# Designing a minibinder for signal peptidase I

How can a small protein cover greasy side chains without stranding the charged groups beside them? This site on signal peptidase I from Paenibacillus wynnii poses that problem, mixing leucines, isoleucines and tyrosines with arginines and a glutamate. All structures and binding effects here are computed estimates that only experiments could confirm.

Target sequence: MKAEYYSAAICRAMDRLGFIELRSTGTSMFPFIHERDTCFFRSFEPTHVKPGDVLLFINDEGALVCHRVIKVNKEHNEAPAFIICKGDTNLLPDPPVPSGQVIGKLTHIRKRWLTLSPDNGLGRLWGKLIIGMPPFAYILHRVARLYRWRSNYLSTRP

Starting binder sequence: MSKKEWKEQLIKAVDFIARLFGKEREEFAKRIKEAISNFDGSPEDLIKELKKLAPKMKDPQNRGILKLLIYFLYDLLEMMKAEEAA

Co-folded model of the target and the binder:
């Protein structure tokens, strides 16, 4: 079974669907995305990708990842060959993401009290802070680490 | 795609898609594969049934999996039509 075949088929499916919704798992985009938030994705347009976008892609290990674009390797007004992403709470970027492994782009997140988007409002401001202020990302990394530790500790208590 | 059973390709797609969402989706994937295997209709008929089922799923991940399967099945249908076209 070739992962490339199914990845391409999923990308084609996203183009035909327009959008899908998925529930978030994990903490790499905390607090922008909490576990169990509903995330909405649309088809990916490689020529319009920019820093601050949040992408859904398949990583080198075959897992589904939802991380923020921090740098785009563009040579012209063409689709980039590779995109550099990072989880908001991570210190290091992901390995470069080939455009063909991107499944979709996050449009918005439905939370209990509000809706966030990486393209406007507080969501856009958050993205700019993550990308533009390294000390902020470091502090967030520390906070997320404590959050994961607290969650794990409480889960193991009888 | 008359030489390949469309069900076999769809079952492989279920395995791939569910794996992307992690181990906790193995039971859901198993149930979907069983339903596909036992389905006595055309690919078009299965699309109709999946469209009815997807909005009823309360879990967004399971809904997403079903929606991706619907469009993967559309992709298979296009391949079958291209092979039959004269």
């Amino acid at each position: 079974m070739k992962a490339e075949y199914y990845s391409a088929a999923i990308c084609r499916a996203m183009d035909r669907l327009g959008f899908i919704e998925l529930r978030s798992t994990g903490t790499s985009m905390f607090p922008f995305i909490h576990e169990r938030d509903t995330c909405f994705f649309r088809s990916f347009e490689p020529t319009h990708v920019k820093p601050g976008d949040v992408l859904l892609f398949i990583n080198d290990e075959g897992a589904l990842v939802c991380h923020r674009v921090i740098k785009v390797n563009k040579e012209h007004n063409e689709a980039p060959a590779f995109i550099i992403c990072k989880g908001d709470t991570n210190l290091l970027p992901d390995p470069p993401v080939p455009s063909g492994q991107v499944i979709g782009k996050l449009t918005h997140i439905r939370k209990r009290w509000l809706t966030l988007s990486p393209d406007n409002g507080l969501g856009r401001l958050w993205g700019k802070l993550i990308i533009g202020m390294p000390p902020f990302a470091y502090i967030l990394h520390r906070v997320a680490r404590l959050y994961r530790w607290r969650s794990n500790y409480l889960s193991t208590r009888p | 795609m008359s030489k390949k059973e469309w069900k076999e390709q769809l079952i492989k797609a279920v395995d791939f898609i569910a794996r992307l969402f992690g181990k906790e989706r193995e039971e859901f994937a198993k149930r979907i594969k069983e339903a596909i295997s036992n389905f006595d209709g055309s690919p078009e008929d299965l699309i109709k049934e999946l469209k009815k089922l997807a909005p009823k799923m309360k879990d967004p991940q399971n809904r997403g999996i079903l929606k991706l399967l619907i469009y993967f099945l559309y992709d298979l249908l296009e391949m079958m039509k291209a092979e039959e076209a004269a």

The 86-residue binder meets the target mainly through helices 1 and 4. Each trial modifies the current lead, initially this starting design, and is compared with it.

## Trial 1

Is predicted binding better after changing Phe21 to Val? No, it is worse, and the substitution is dropped. In helix 1, Phe21 rests against the target's Leu22 and Leu64. The variant has no reliable modelled pose, perhaps because valine fills that nonpolar space poorly.

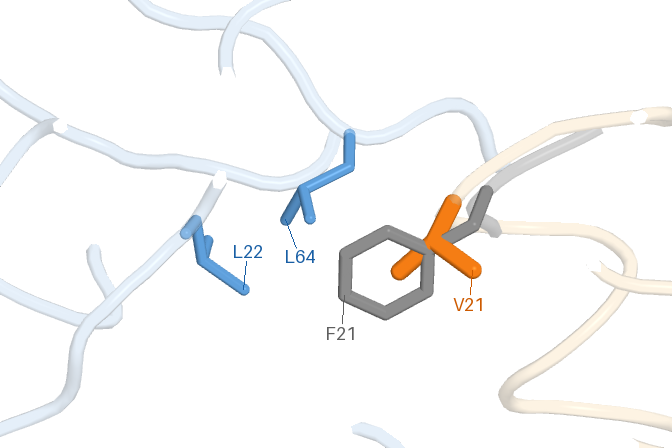
Phe21 to Val near target Leu22 and Leu64, with the old side chain gray, the new one orange and target residues blue. Dashes in these pictures mark polar contacts in a single prediction; the text counts only contacts that most of the models share.

## Trial 2

Does Phe21 to Asn increase predicted binding, decrease it or leave it unchanged? It decreases it, so Phe21 stays. The variant's placement is uncertain, but the two target leucines offer a polar amide no side-chain hydrogen bonds.

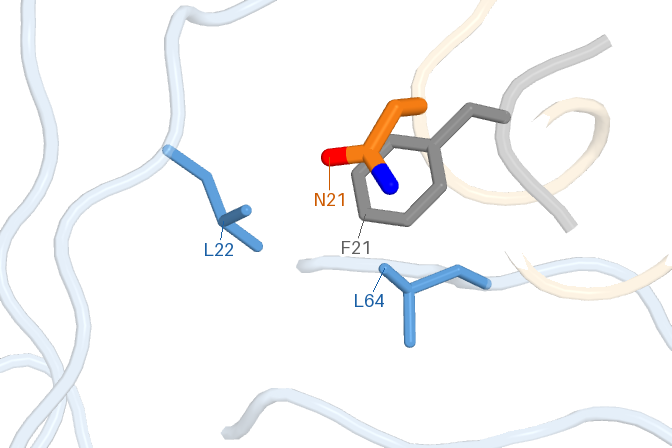
Phe21 to Asn near target Leu22 and Leu64.

## Trial 3

Is Gln61 to Leu likely to harm binding? Yes, the predicted harm is large, and the lead stands. Gln61, in helix 4, hydrogen-bonds to the backbone of target Arg23. Leucine's side chain cannot do this, which may explain why no dependable pose emerges.

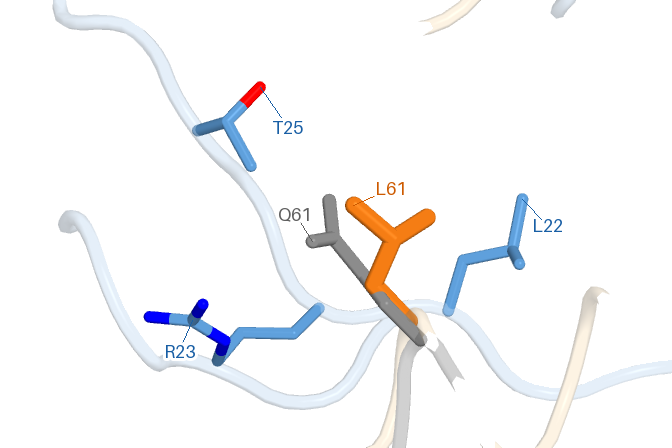
Gln61 to Leu near target Leu22, Arg23 and Thr25.

## Trial 4

Would Phe21 to Trp, Arg63 to Gln and Asp75 to Asn together help or hurt? They hurt predicted binding badly and are discarded. Binder Arg63 and Asp75 form salt bridges with target Glu21 and Arg12, respectively. Neutral amides give up both, while tryptophan adds bulk by the target's leucines. The pose is unresolved, and no single substitution can be blamed.

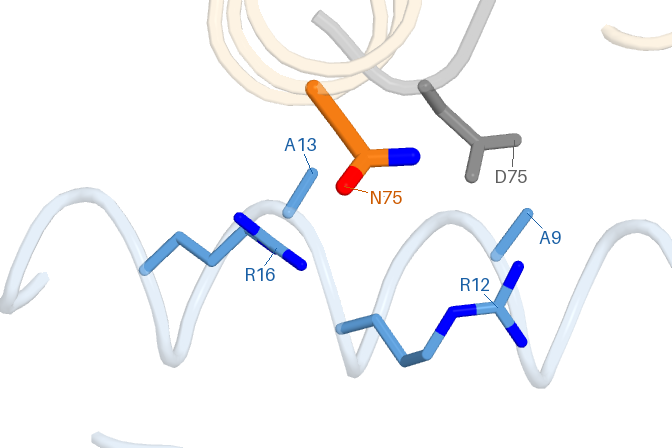
Asp75 to Asn near target Ala9, Arg12, Ala13 and Arg16.

## Trial 5

If we change Ala13 to Leu, Phe16 to His and Phe21 to Tyr, do we lose affinity? Yes, predicted affinity falls sharply, and none is kept. Binder Ala13 touches target Tyr6, and Phe16 lies against target Ala3, Tyr6, Ile10 and Ile58. Extra bulk and polarity may disrupt this largely nonpolar patch, though no trustworthy pose shows how.

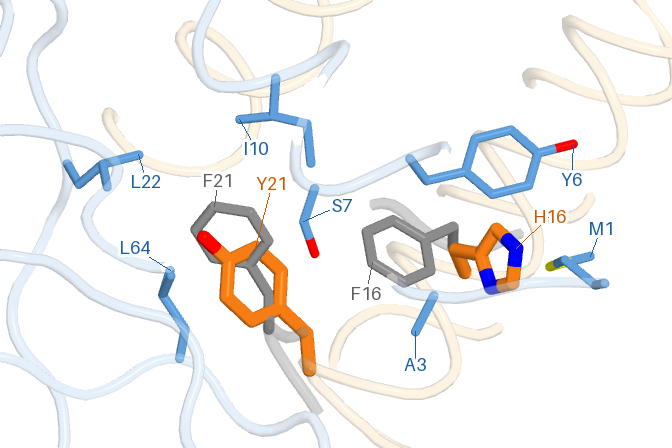
Phe16 to His and Phe21 to Tyr, laid onto the earlier pose, near target Tyr6, Ile10, Leu22 and Leu64.

## Trial 6

Is binding expected to be better after Lys67 to Val? No, it is worse, so the lysine remains. Lys67, in helix 4, leans on target Leu17, presumably through its long hydrocarbon stem. Valine lacks that reach and is less comfortable in a helix, but the uncertain pose leaves the cause open.

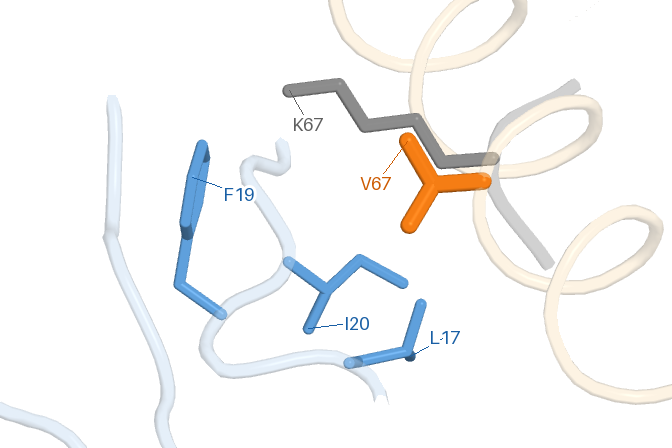
Lys67 to Val near target Leu17, Phe19 and Ile20.

## Trial 7

Do Phe21 to Ile, Phe72 to Trp and Glu78 to Tyr increase, decrease or preserve predicted binding? They decrease it greatly and are set aside. In helix 4, Phe72 contacts target Tyr6 and Ala9, while Glu78 only grazes target Arg16. Larger rings might crowd this face, but the variant cannot be placed reliably and also loses Phe21.

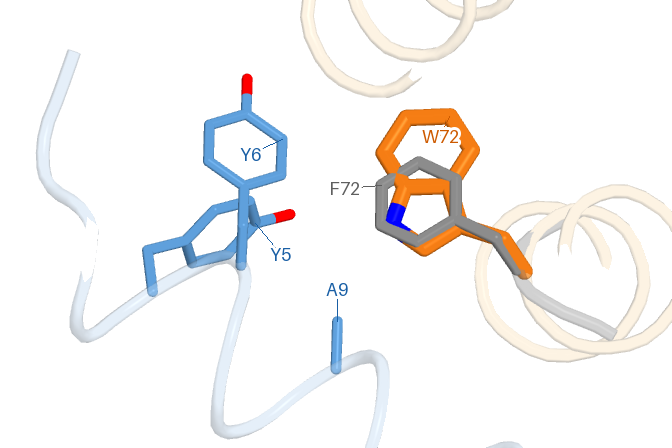
Phe72 to Trp, laid onto the earlier pose, near target Tyr5, Tyr6 and Ala9.

## Trial 8

Is Leu20 to Ala likely to harm binding? No, a large benefit is predicted, and this becomes the current lead. Leu20, in helix 1, touches target Ile58. Alanine instead meets target Ala63 and forms a backbone-to-backbone hydrogen bond with target Leu64, while binder Phe72 gains contact with target Tyr5. The smaller side chain probably lets the backbones approach.

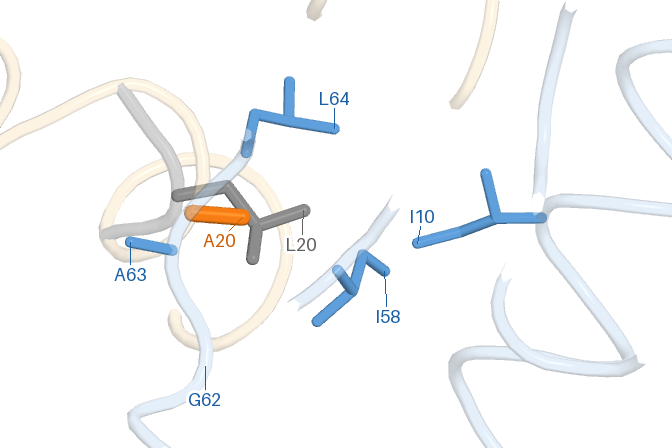
Leu20 to Ala near target Ile58, Gly62, Ala63 and Leu64.

## Trial 9

Would Pro60 to Leu, Tyr71 to Ser and Phe72 to Ala help or hurt? Together they hurt predicted binding severely and are not adopted. Pro60 touches target Leu22 and Arg23, Tyr71 covers target Ala13, Arg16 and Leu17, and Phe72 meets target Tyr5, Tyr6 and Ala9. Removing both rings may cost too much buried surface, though no credible pose confirms this.

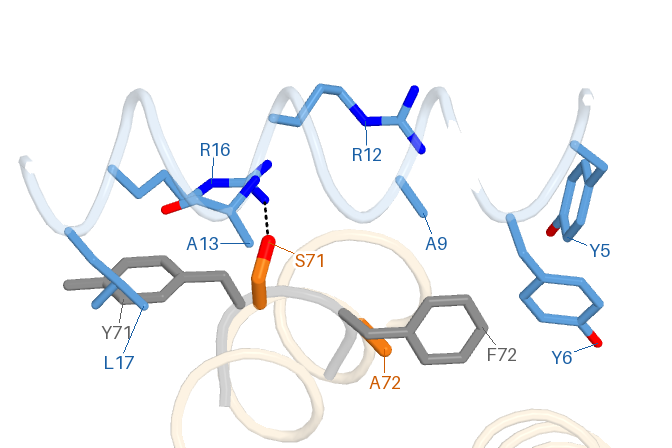
Tyr71 to Ser and Phe72 to Ala near target Tyr5, Tyr6, Ala9, Ala13, Arg16 and Leu17.

## Trial 10

If we change only Pro60 to Leu, do we lose affinity? No, predicted affinity rises, and the substitution joins the current lead. Leucine keeps proline's contacts with target Leu22 and Arg23 and also reaches target Glu21. Broader coverage of this strand seems to outweigh the loss of binder Arg63's salt bridge to that glutamate.

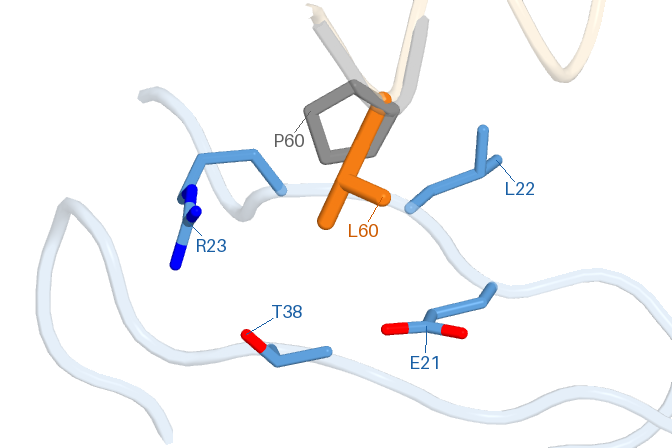
Pro60 to Leu near target Glu21, Leu22, Arg23 and Thr38.

## Trial 11

Is predicted binding better after Gln9 to Glu, Lys67 to Leu and Tyr71 to Ser? No, it is far worse, and the lead is unchanged. Gln9, in helix 1, only brushes target Tyr5 and Tyr6, whereas Lys67 and Tyr71 both contact target Leu17. Altering both may uncover that leucine, but the pose is too uncertain to tell.

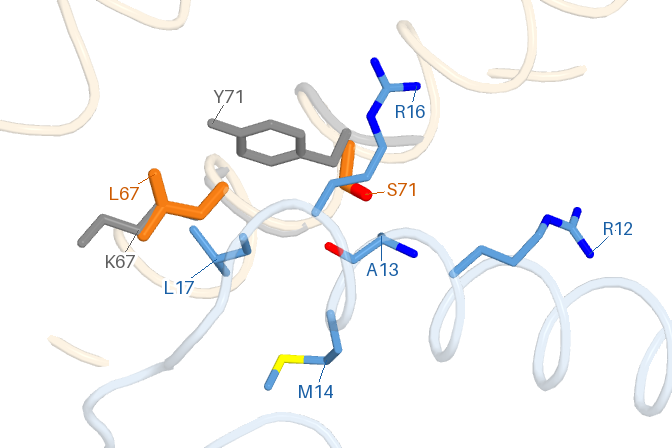
Tyr71 to Ser and Lys67 to Leu, laid onto the earlier pose, near target Ala13, Arg16 and Leu17.

## Trial 12

Does Leu68 to Phe increase predicted binding, decrease it or leave it unchanged? It is about unchanged, so Leu68 stays. In helix 4, the ring keeps target Ile10 and Ile20 but trades Met14 for Ala13 and Leu17. The pose shifts: binder Ala20 gains a backbone hydrogen bond with target Arg23, while binder Phe16 loses target Ala3 and Ile10. These and other gains and losses apparently cancel.

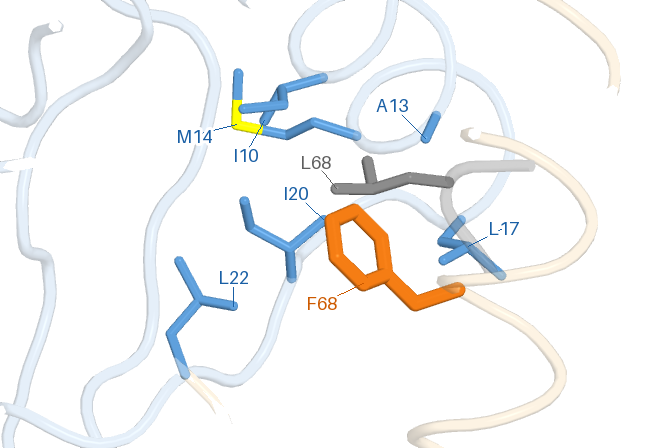
Leu68 to Phe near target Ile10, Ala13, Met14, Leu17 and Ile20.

## Trial 13

Is Gln9 to Glu alone likely to harm binding? No, it is predicted to be neutral, and it is not kept. Glutamate turns a glancing contact into a hydrogen bond with target Tyr6, and binder Phe16 gains target Met1. The new bond may simply replace one with water.

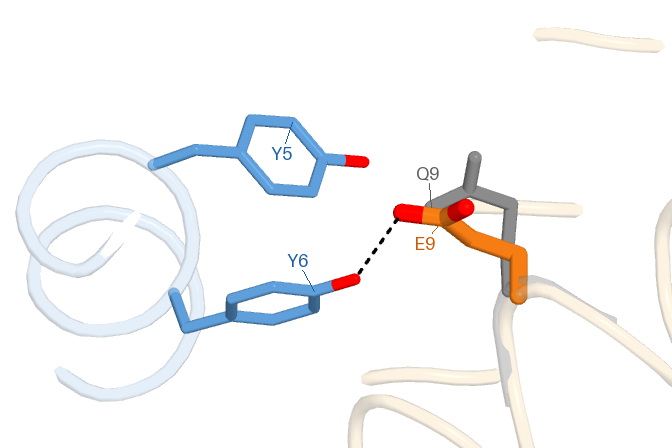
Gln9 to Glu near target Tyr5 and Tyr6.

## Trial 14

Would Glu78 to Ala help or hurt predicted binding? Neither, really, and the lead stands. Glu78 now forms a salt bridge with target Arg16, whereas alanine makes no lasting contact. That bridge seems to contribute little.

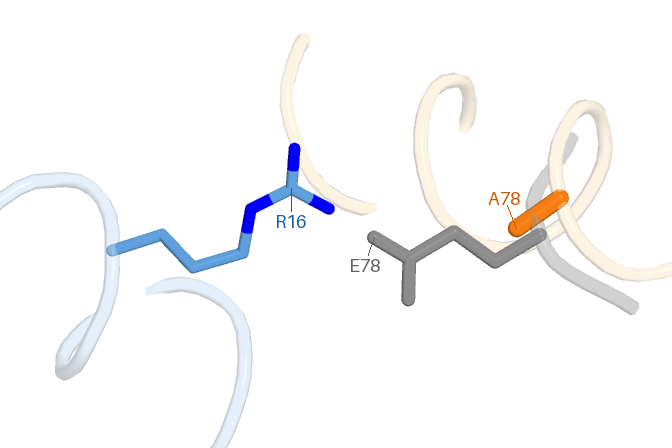
Glu78 to Ala near target Arg16.

## Trial 15

If we change Glu78 to Lys, do we lose affinity? No, predicted affinity is about the same, and Glu78 stays. The salt bridge gives way to a positive charge near target Arg16, where water may screen the repulsion.

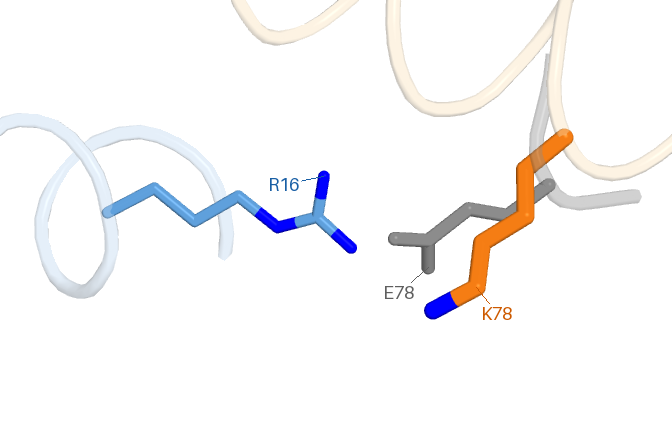
Glu78 to Lys near target Arg16.

## Trial 16

Is predicted binding better after Gln9 to Glu, Lys12 to Asn and Tyr71 to Ser? Yes, and all three enter the current lead. Ser71 keeps contact with target Ala13, gives up Leu17 and hydrogen-bonds to Arg16, including through backbone. Glu9 just skims target Tyr5, and Asn12 has less contact with target Tyr6 than lysine does. Binder Phe16 and Ile17 lose target Ile10, and Leu68 loses target Met14.

The new hydrogen bonds may compensate, but no substitution earns the credit alone. Trial 11 shares Glu9 and Ser71, so its outcome probably reflects losing Lys67, lacking Asn12, or both.

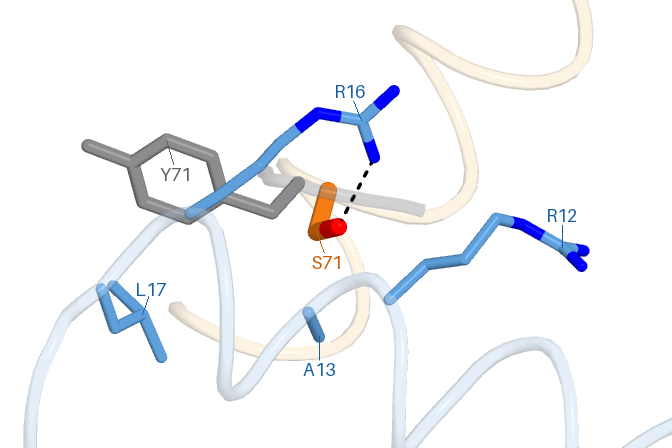
Tyr71 to Ser near target Arg12, Ala13, Arg16 and Leu17.

## Trial 17

Do Phe21 to Leu, Ser71 to Trp and Glu78 to Gln increase, decrease or preserve predicted binding? They decrease it greatly and are dropped. Leu21 still touches target Leu22 and Leu64. Trp71 covers target Ala13, Arg16 and Leu17 without serine's hydrogen bonds, and both Gln78 and binder Asp75 lack the lead's salt bridges to Arg16. Losing these polar contacts may outweigh nonpolar gains elsewhere, though the substitutions cannot be separated.

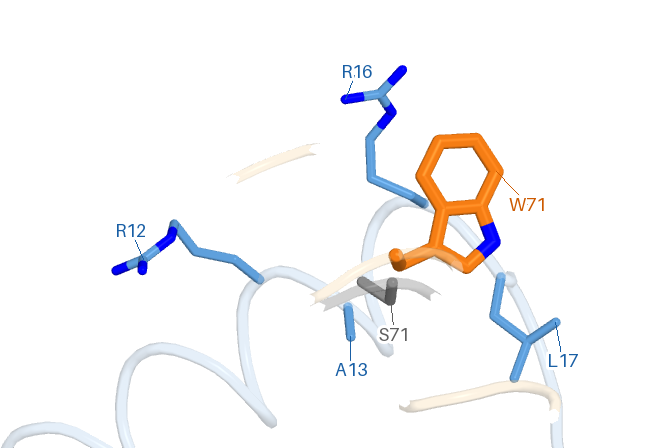
Ser71 to Trp near target Arg12, Ala13, Arg16 and Leu17.

## What the target wants

The best design comes from trial 16 and carries Gln9 to Glu, Lys12 to Asn, Leu20 to Ala, Pro60 to Leu and Tyr71 to Ser. It is predicted to bind far better than the start, with a confidently modelled interface.

Final binder sequence: MSKKEWKEELINAVDFIARAFGKEREEFAKRIKEAISNFDGSPEDLIKELKKLAPKMKDLQNRGILKLLISFLYDLLEMMKAEEAA

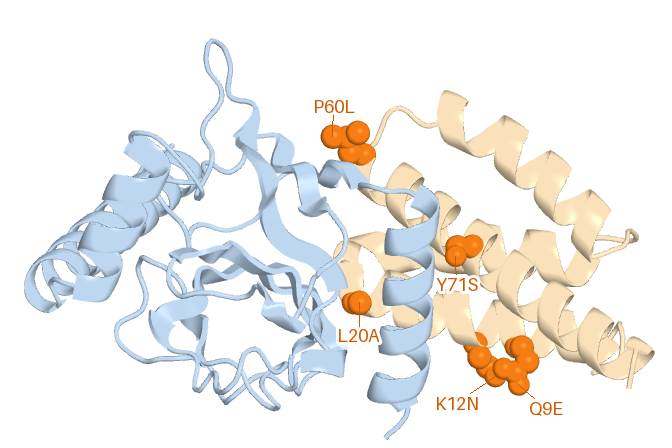
The final complex, with the target pale blue, the binder pale orange and side chains that differ from the start as orange spheres.

On helix 1, the predictions favor a small residue at position 20, allowing backbone pairing with target Leu64, and phenylalanine at 21 against target Leu22 and Leu64. On helix 4, they favor leucine at 60 along the target's strand, a hydrogen-bonding glutamine at 61 for target Arg23, and lysine at 67 over target Leu17.

Binder Phe16 and Phe72 flank target Tyr6, while Ser71 and Asp75 give target Arg16 polar partners and Asp75 also pairs with target Arg12. The case for these four is weaker, since none is changed alone. Position 78 tolerates a negative, neutral or positive side chain, and position 68 accepts leucine or phenylalanine.

The predictions argue against leucine's bulk at 20, replacing Phe21 or Lys67, removing the amide at 61, and losing several polar contacts with the target's arginines at once.